# Mutating a minibinder against UPF0346 protein HF960_03125

Our target was the UPF0346 protein HF960_03125, from Lactobacillales.

Target sequence: MRRSFFQWLMTQRNPVTSDEVENFANAAFYDTQFPKHTDDFDFVSRYLEENATYLHSMSIFDQAWSQYLISES

Starting minibinder: NNNMTKAEIKKAIMETVQQILKAMRALRKYKKELKKLKASKKKNKKKIAETKRKIIAALMEYNFYAKQLKELKALLQ

This is the structural model for those sequences.
């Protein structure tokens, strides 16, 4: 991968948005414990399930991860 | 086929991504199920083993399609 998932996700932030992935990116910016240096799907998925109270559905993460794979693989 | 057009490669990329999403959802589902089975007072060894096999299968599908995606993207370069 060219970038970690968090590094890529930060490029998706957009303060004025109704897009679920962009809203996820906006919220994740303030998550100081977000794993910042990994492309490991299982590790990030587990972290978000256990810690990301701001993420109302894991389908949003799945959507973001598929965009990440298309962009960065 | 060595003679895929760019349009065919892009279609194959999108189809491959759908398979990756399917594997990701399955992996999360079965990992949740395994956690619940291991947390129960009465452990079901047969169901635990079955769920572990499903996790392994989903991870194999994820890795297969993730590799295929890299190969397809390389064809566009």
């Amino acid at each position: 991968m060219r970038r970690s998932f968090f590094q890529w996700l930060m490029t998706q932030r957009n303060p004025v948005t109704s897009d679920e992935v962009e809203n996820f990116a906006n919220a994740a910016f303030y998550d100081t414990q977000f794993p910042k240096h990994t492309d490991d799907f299982d590790f990030v998925s587990r972290y978000l399930e256990e810690n990301a109270t701001y993420l109302h559905s894991m389908s949003i993460f799945d959507q973001a991860w598929s965009q990440y794979l298309i962009s960065e693989s | 086929n060595n003679n895929m057009t760019k349009a065919e490669i892009k279609k194959a990329i999108m189809e491959t991504v759908q398979q990756i999403l399917k594997a990701m959802r399955a992996l999360r589902k079965y990992k949740k199920e395994l956690k619940k089975l291991k947390a129960s007072k009465k452990k079901n060894k047969k169901k635990i083993a079955e769920t572990k096999r499903k996790i392994i299968a989903a991870l194999m599908e994820y890795n297969f399609y993730a590799k295929q995606l890299k190969e397809l993207k390389a064809l566009l370069q």

The structures and binding effects here were all model predictions, and experiments might show something different.

1. According to the structural model, the binder mutation Leu21Met left binding about the same. Leu21, on the binder's first helix, rested against target Asp62 and Ser66. The longer methionine kept both and reached target Trp65, but binder Leu27 and Tyr62 let go of target Phe41. Gains and losses may have cancelled, and the starting design remained the parent, the best so far.

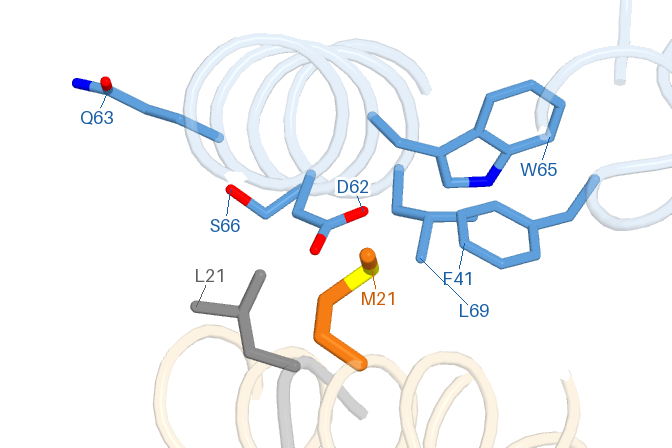
Leu21Met near target Asp62, Trp65 and Ser66, with the old side chain gray, the new one orange and target residues blue. Each close-up shows one of several predicted models, with close polar atoms joined by dashes; some don't hold up in repeat predictions, and the text doesn't count them.

2. Met24Leu was worth a look, because it hardly moved predicted binding. Methionine had touched target Phe41, Asp62 and Trp65, whereas leucine reached only Phe41. Binder Tyr62 lost its contacts too, but binder Val17 and Arg25 picked up target Leu69 and Asp62, respectively, perhaps in compensation. The parent stayed.

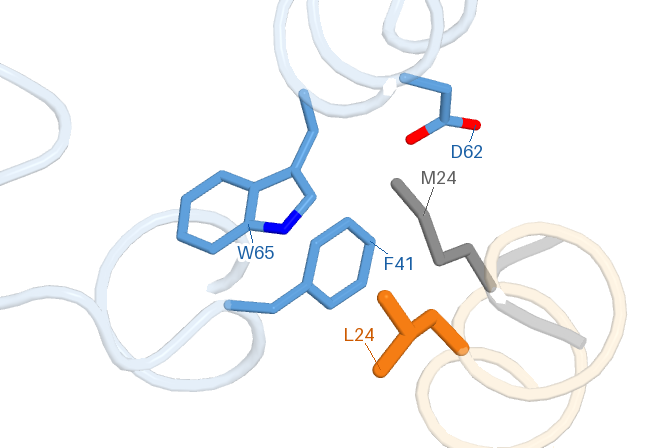
Met24Leu with target Phe41, Asp62 and Trp65.

3. As for Leu21Lys, Met24Ile and Arg25Tyr together, this candidate was predicted to bind more loosely. Lys21 only grazed target Ser66, Ile24 fell short of target Trp65, and Tyr25 found no lasting partner. A charge in place of leucine plausibly spoiled the packing, though we could not separate the mutations. None was kept.

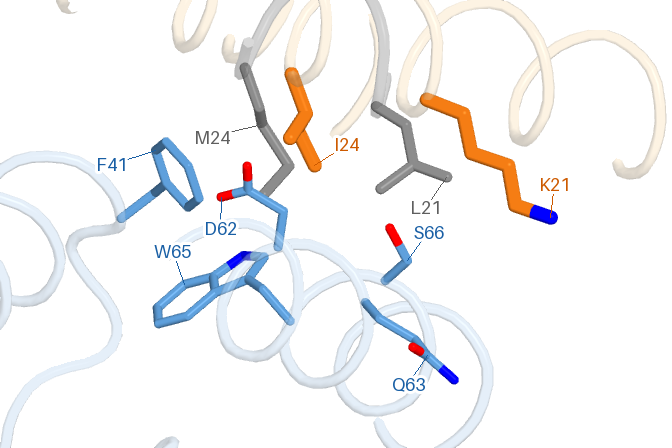
Met24Ile and Leu21Lys with target Phe41, Asp62, Trp65 and Ser66.

4. In the model, Met24Lys, Leu69Phe and Lys73Tyr decreased binding and were dropped. The binder took a different pose, with Lys24 still on target Phe41 but now forming a salt bridge to target Asp42. On the binder's second helix, neither new ring made steady contact, so the hold those positions had on target Leu69, Ile70 and Ser73 was gone. The new bridge apparently could not make up for that.

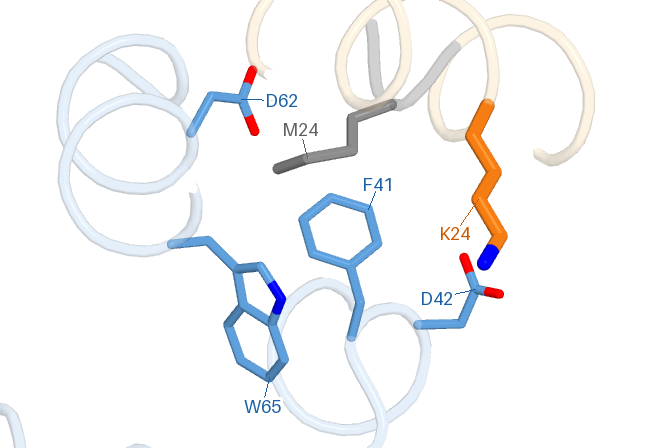
Met24Lys with target Phe41, Asp42, Asp62 and Trp65.

5. Ile20Phe, Met24Gln and Arg28Ala deserved a look, because together they impaired predicted binding. The pose again changed. Gln24 hydrogen-bonded to target Asp42, but Phe20 lost isoleucine's contact with target Leu69, and alanine gave up arginine's salt bridge to target Asp62 and its packing against target Glu49 and Met58. Any of these changes could have mattered, and the parent stood.

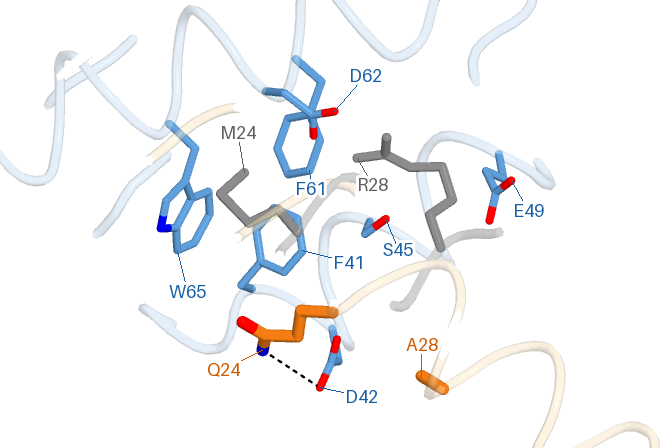
Met24Gln and Arg28Ala with target Phe41, Asp42, Glu49 and Asp62.

6. With Lys35Glu, the candidate was expected to bind much like the parent. Lysine had only brushed target Glu50, while glutamate formed a salt bridge with target Arg46. Charge pairs at the edge of an interface often gain little over contact with water, which may explain the result. The mutation was not kept.

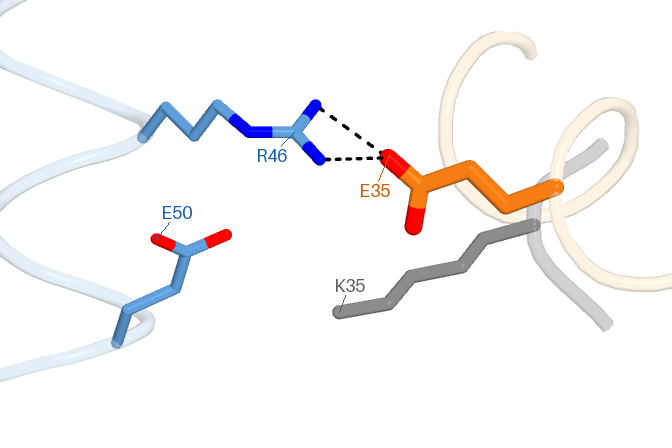
Lys35Glu with target Arg46 and Glu50.

7. According to the model, Val17Leu left binding essentially unaffected. Valine had touched target Ile70, and leucine extended that to target Ser66 and Leu69, while binder Lys73 stopped leaning on target Ser73. A slightly larger nonpolar side chain seemed to fit without net benefit, so the parent stayed.

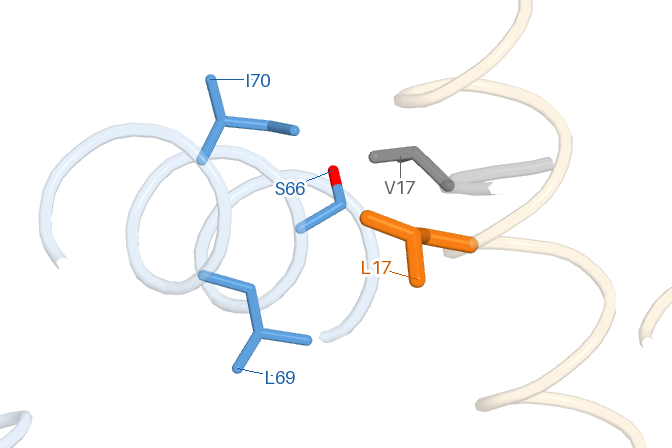
Val17Leu with target Ser66, Leu69 and Ile70.

8. Leu69Gln was worth a look, because it severely impaired predicted binding. The binder's Leu69 had lain against the target's own Leu69, and with glutamine there the binder could no longer be placed reliably. This single, rejected mutation suggested that the leucine pair was an important hydrophobic contact, which a polar amide could not replace.

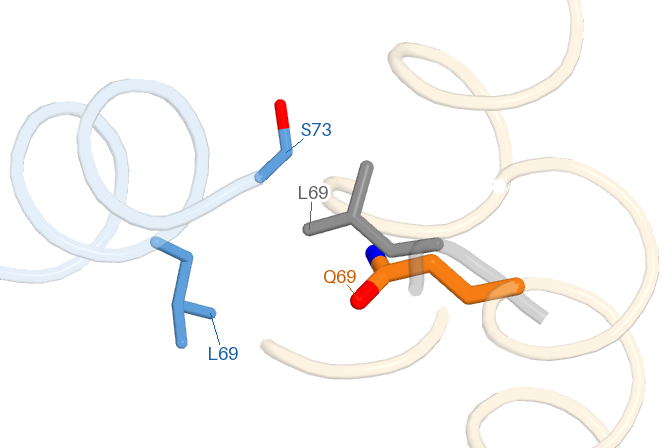
Binder Leu69Gln with target Leu69 and Ser73.

9. As for Arg28Lys, the modelled binder held the target more loosely, although the charge was conserved. Arginine had bridged to target Asp62. In a shifted pose, lysine paired with target Glu49 and hydrogen-bonded to target Ser45, while binder Leu21 and Met24 both came off Asp62. The new polar contacts apparently did not repay the rearrangement, and the parent was retained.

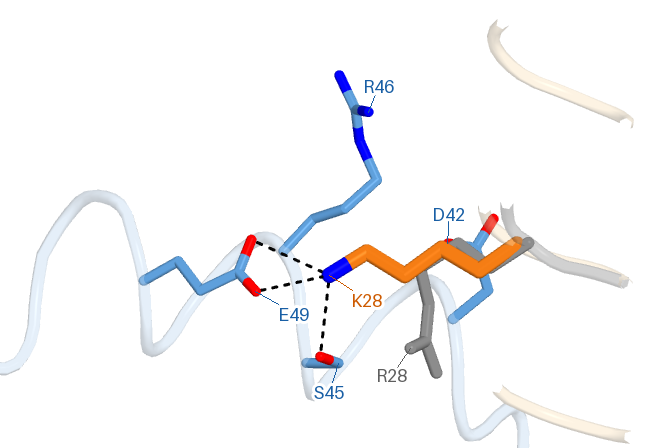
Arg28Lys, with the old binder laid onto the new pose, near target Asp42, Ser45, Arg46 and Glu49.

10. According to the model, Met24Asp, Tyr62Val and Lys73Leu greatly decreased binding and were discarded. No reliable pose emerged, so we could only reason from the parent. Aspartate would have put a negative charge beside target Phe41 and the acidic Asp62. Valine and leucine also lacked the polar groups for side-chain hydrogen bonds to target Trp65 and the target's terminal backbone.

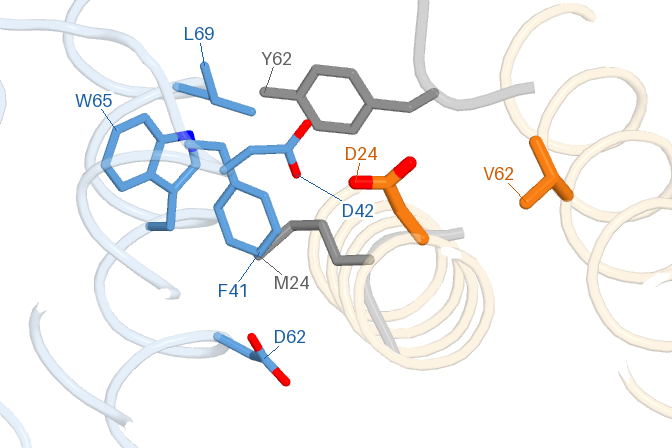
Met24Asp and Tyr62Val with target Phe41, Asp42, Asp62 and Trp65.

11. Met24Ile, Tyr62Asn and Lys70Thr merited a look, because they weakened computed binding. Ile24 touched only target Phe41, and Asn62 lost tyrosine's contacts with target Phe41 and Trp65. Binder position 70 had no steady partner before or after, though binder Lys73 released target Ser73. Thinner coverage of the target's aromatic rings was one possible cause, and the candidate was set aside.

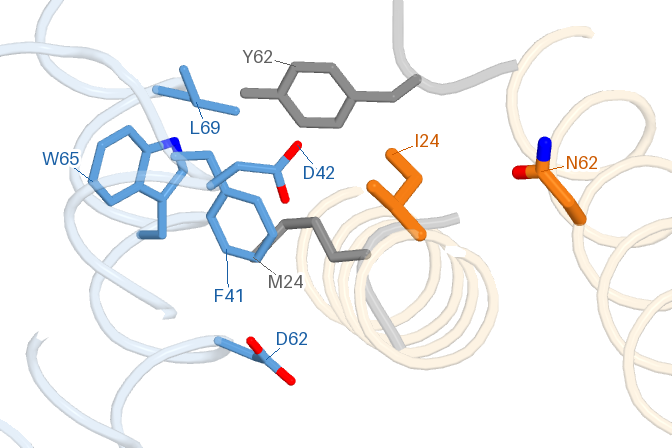
Met24Ile and Tyr62Asn with target Phe41, Asp62 and Trp65.

12. With Leu21Met, Met24Leu and Arg28Val, the candidate was predicted to bind far more tightly and became the parent. The pose shifted: Met21 spanned target Phe41, Asp62, Trp65 and Ser66, Leu24 stayed on Phe41, and Val28 traded arginine's contacts for packing against target Phe41 and Asp42. Binder Arg25 also settled on Phe41, while binder Met14 and Val17 gained target Ile70 and Leu69, respectively. Surrounding the phenylalanine ring probably outweighed the salt bridges lost at binder positions 28 and 31. The first two mutations had each been neutral alone, but Arg28Val was never tried alone, so the credit belonged to the combination.

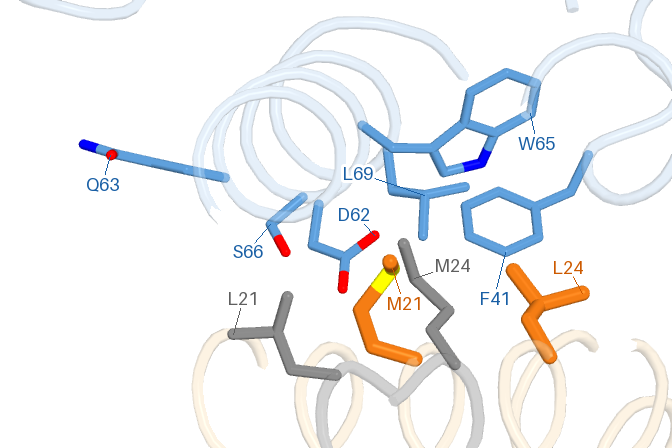
Leu21Met and Met24Leu with target Phe41, Asp62, Trp65 and Ser66.

13. In the model, Leu24Ile, Val28Leu and Leu69Ile sharply decreased binding relative to this new parent and were rejected. The old side chains had met target Phe41, Asp42 and Leu69, whereas the candidate had no dependable pose. Every replacement was still hydrophobic, which suggested that shape mattered at one or more of these sites. Isoleucine, for example, branches closer to the backbone than leucine does.

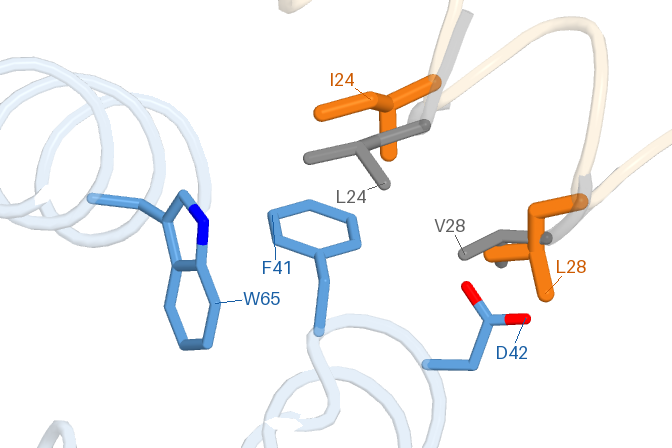
Val28Leu and Leu24Ile with target Phe41, Asp42 and Trp65.

14. Val17Thr, Arg25Asn and Lys73Asn were worth a look, because they greatly impaired predicted binding. In the parent, Arg25 lay against target Phe41, hydrogen-bonded to target Ser45 and bridged to target Asp62, while Lys73 reached the backbone of target Ile70. Asparagine was probably too short for either job, and threonine brought a hydroxyl to a site facing target Leu69. With no trustworthy pose, these remained guesses, and the parent stayed.

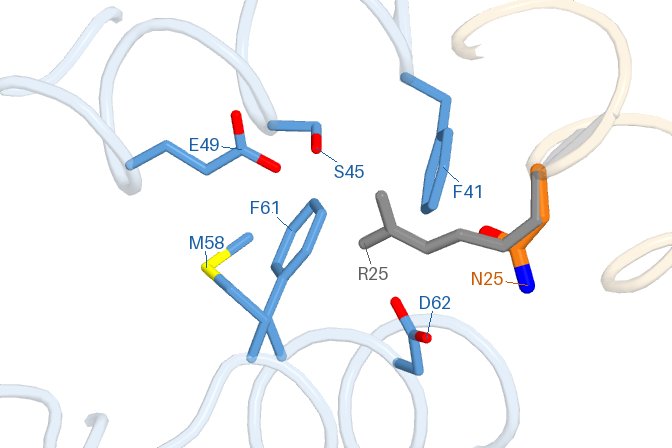
Arg25Asn, laid onto the parent's pose, with target Phe41, Ser45 and Asp62.

15. As for Lys42Gly, Glu50Ala and Glu61Asp, the candidate was expected to bind about as well as the parent. The first mutation sat in a binder loop and the others on the second helix. None of these positions steadily engaged the target before or after, which probably explained their tolerance. They were not carried forward.

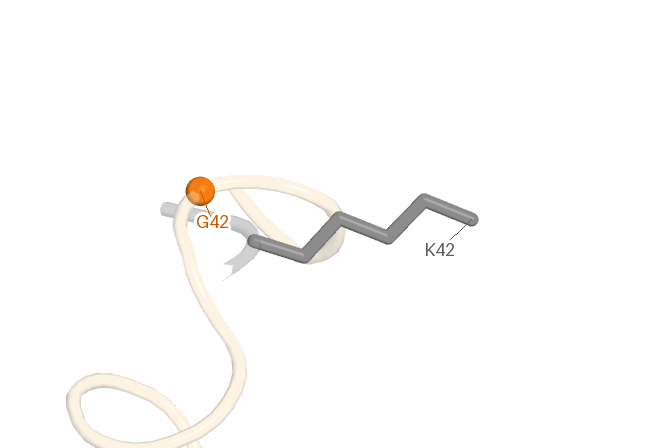
Lys42Gly, with no target residue close enough to be drawn.

16. According to the model, Val17His greatly decreased binding and was discarded. Valine had nestled against target Ser66 and Leu69, and histidine left the binder's placement uncertain. Since leucine had been tolerated here in the earlier parent, the likely problem was the polarity or rigid shape of the ring, more than added size alone.

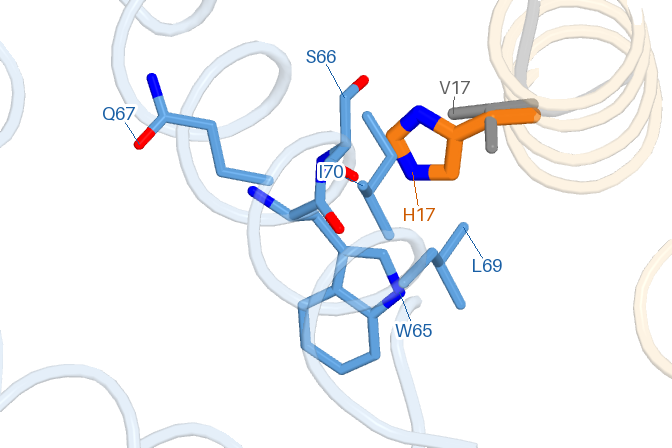
Val17His, laid onto the parent's pose, with target Ser66, Leu69 and Ile70.

17. Ile13Leu deserved a look, because it left predicted binding about where it was. Leucine made firmer contact with target Ile70, which isoleucine had only skimmed, but binder Val17 lost target Leu69. One nonpolar contact seemed to have been exchanged for another, and the parent was unchanged.

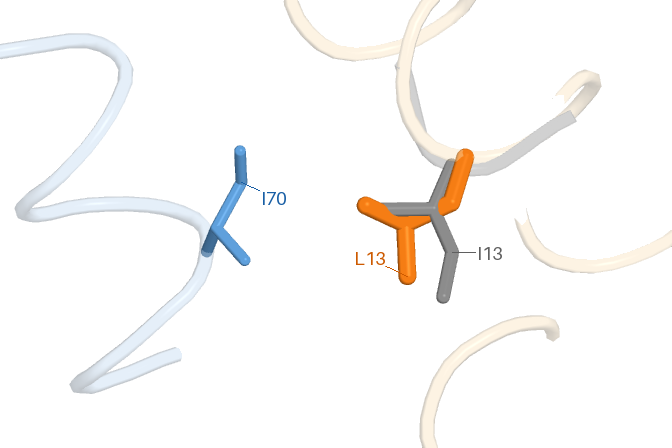
Ile13Leu with target Ile70.

18. With Lys31Asn, the candidate was predicted to bind more tightly and became the parent. Lys31 had formed a salt bridge with target Asp42 in the starting design, but had scarcely met it since the pose shifted. Asparagine made a hydrogen bond to that same aspartate. A short, neutral donor apparently suited the new geometry better than a long, flexible, charged one.

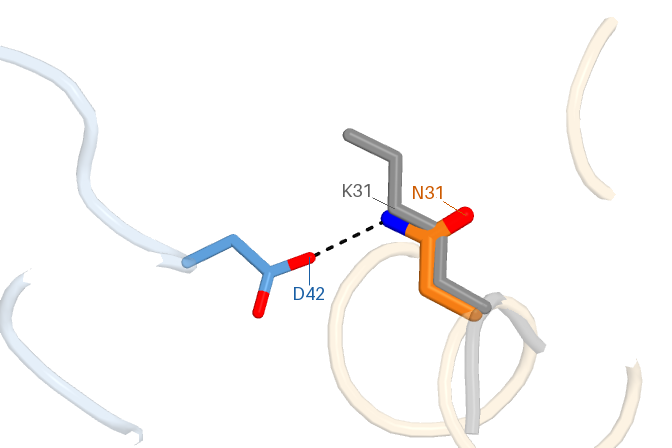
Lys31Asn with target Asp42.

19. According to the model, Lys73Phe decreased binding by a large margin and was not kept. Lysine had rested on target Ser73 and hydrogen-bonded to the backbone of target Ile70 and Ser73, where the target's last helix ended. Such helix ends expose carbonyl oxygens that welcome a positive donor. Phenylalanine offered neither charge nor donor, which may be why no reliable pose was found.

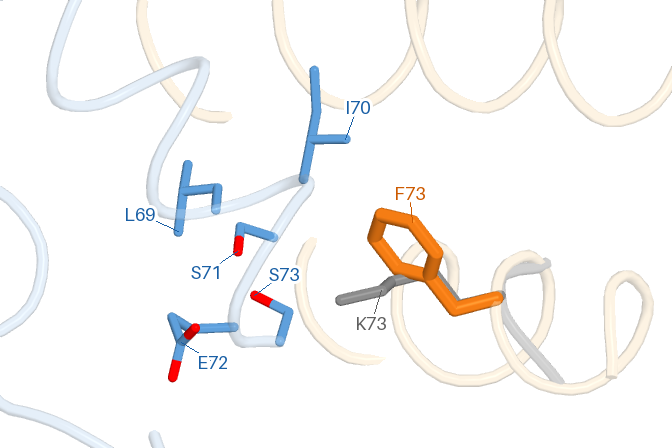
Lys73Phe, laid onto the parent's pose, with target Ile70, Glu72 and Ser73.

The best design overall was candidate 18, which carried Leu21Met, Met24Leu, Arg28Val and Lys31Asn and was predicted to bind far better than the start.

Final sequence: NNNMTKAEIKKAIMETVQQIMKALRALVKYNKELKKLKASKKKNKKKIAETKRKIIAALMEYNFYAKQLKELKALLQ

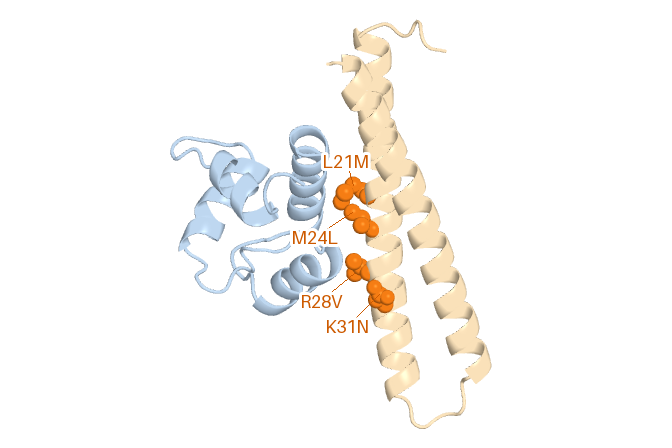
The whole final complex, with the target pale blue, the binder pale orange and the side chains that differ from the start as orange spheres.

So what did this target want from a binder? The predictions favored nonpolar packing in two places. Around target Phe41, they preferred binder Met21, Leu24 and Val28 as a set, with the methionine also reaching target Trp65. Along target Leu69 and Ile70, the packing came from binder Met14, Val17, Ile20 and Leu69, and single mutations supported keeping positions 17 and 69 aliphatic.

Around those patches, the predictions favored polar side chains of suitable reach: a short hydrogen-bond donor at binder position 31 for target Asp42, and lysine at position 73 for the target's terminal backbone. Binder Arg25 linked target Phe41, Ser45 and Asp62, although no candidate tested it alone.

The predictions argued against histidine at binder position 17, glutamine at 69 and an aromatic ring at 73. With less certainty, because the mutations came in groups, they also argued against charges at binder positions 21 and 24 and against reshaping hydrophobic side chains that already fitted. An extra salt bridge was not enough by itself, and the favored design gave up some of its original ones while packing more closely around target Phe41.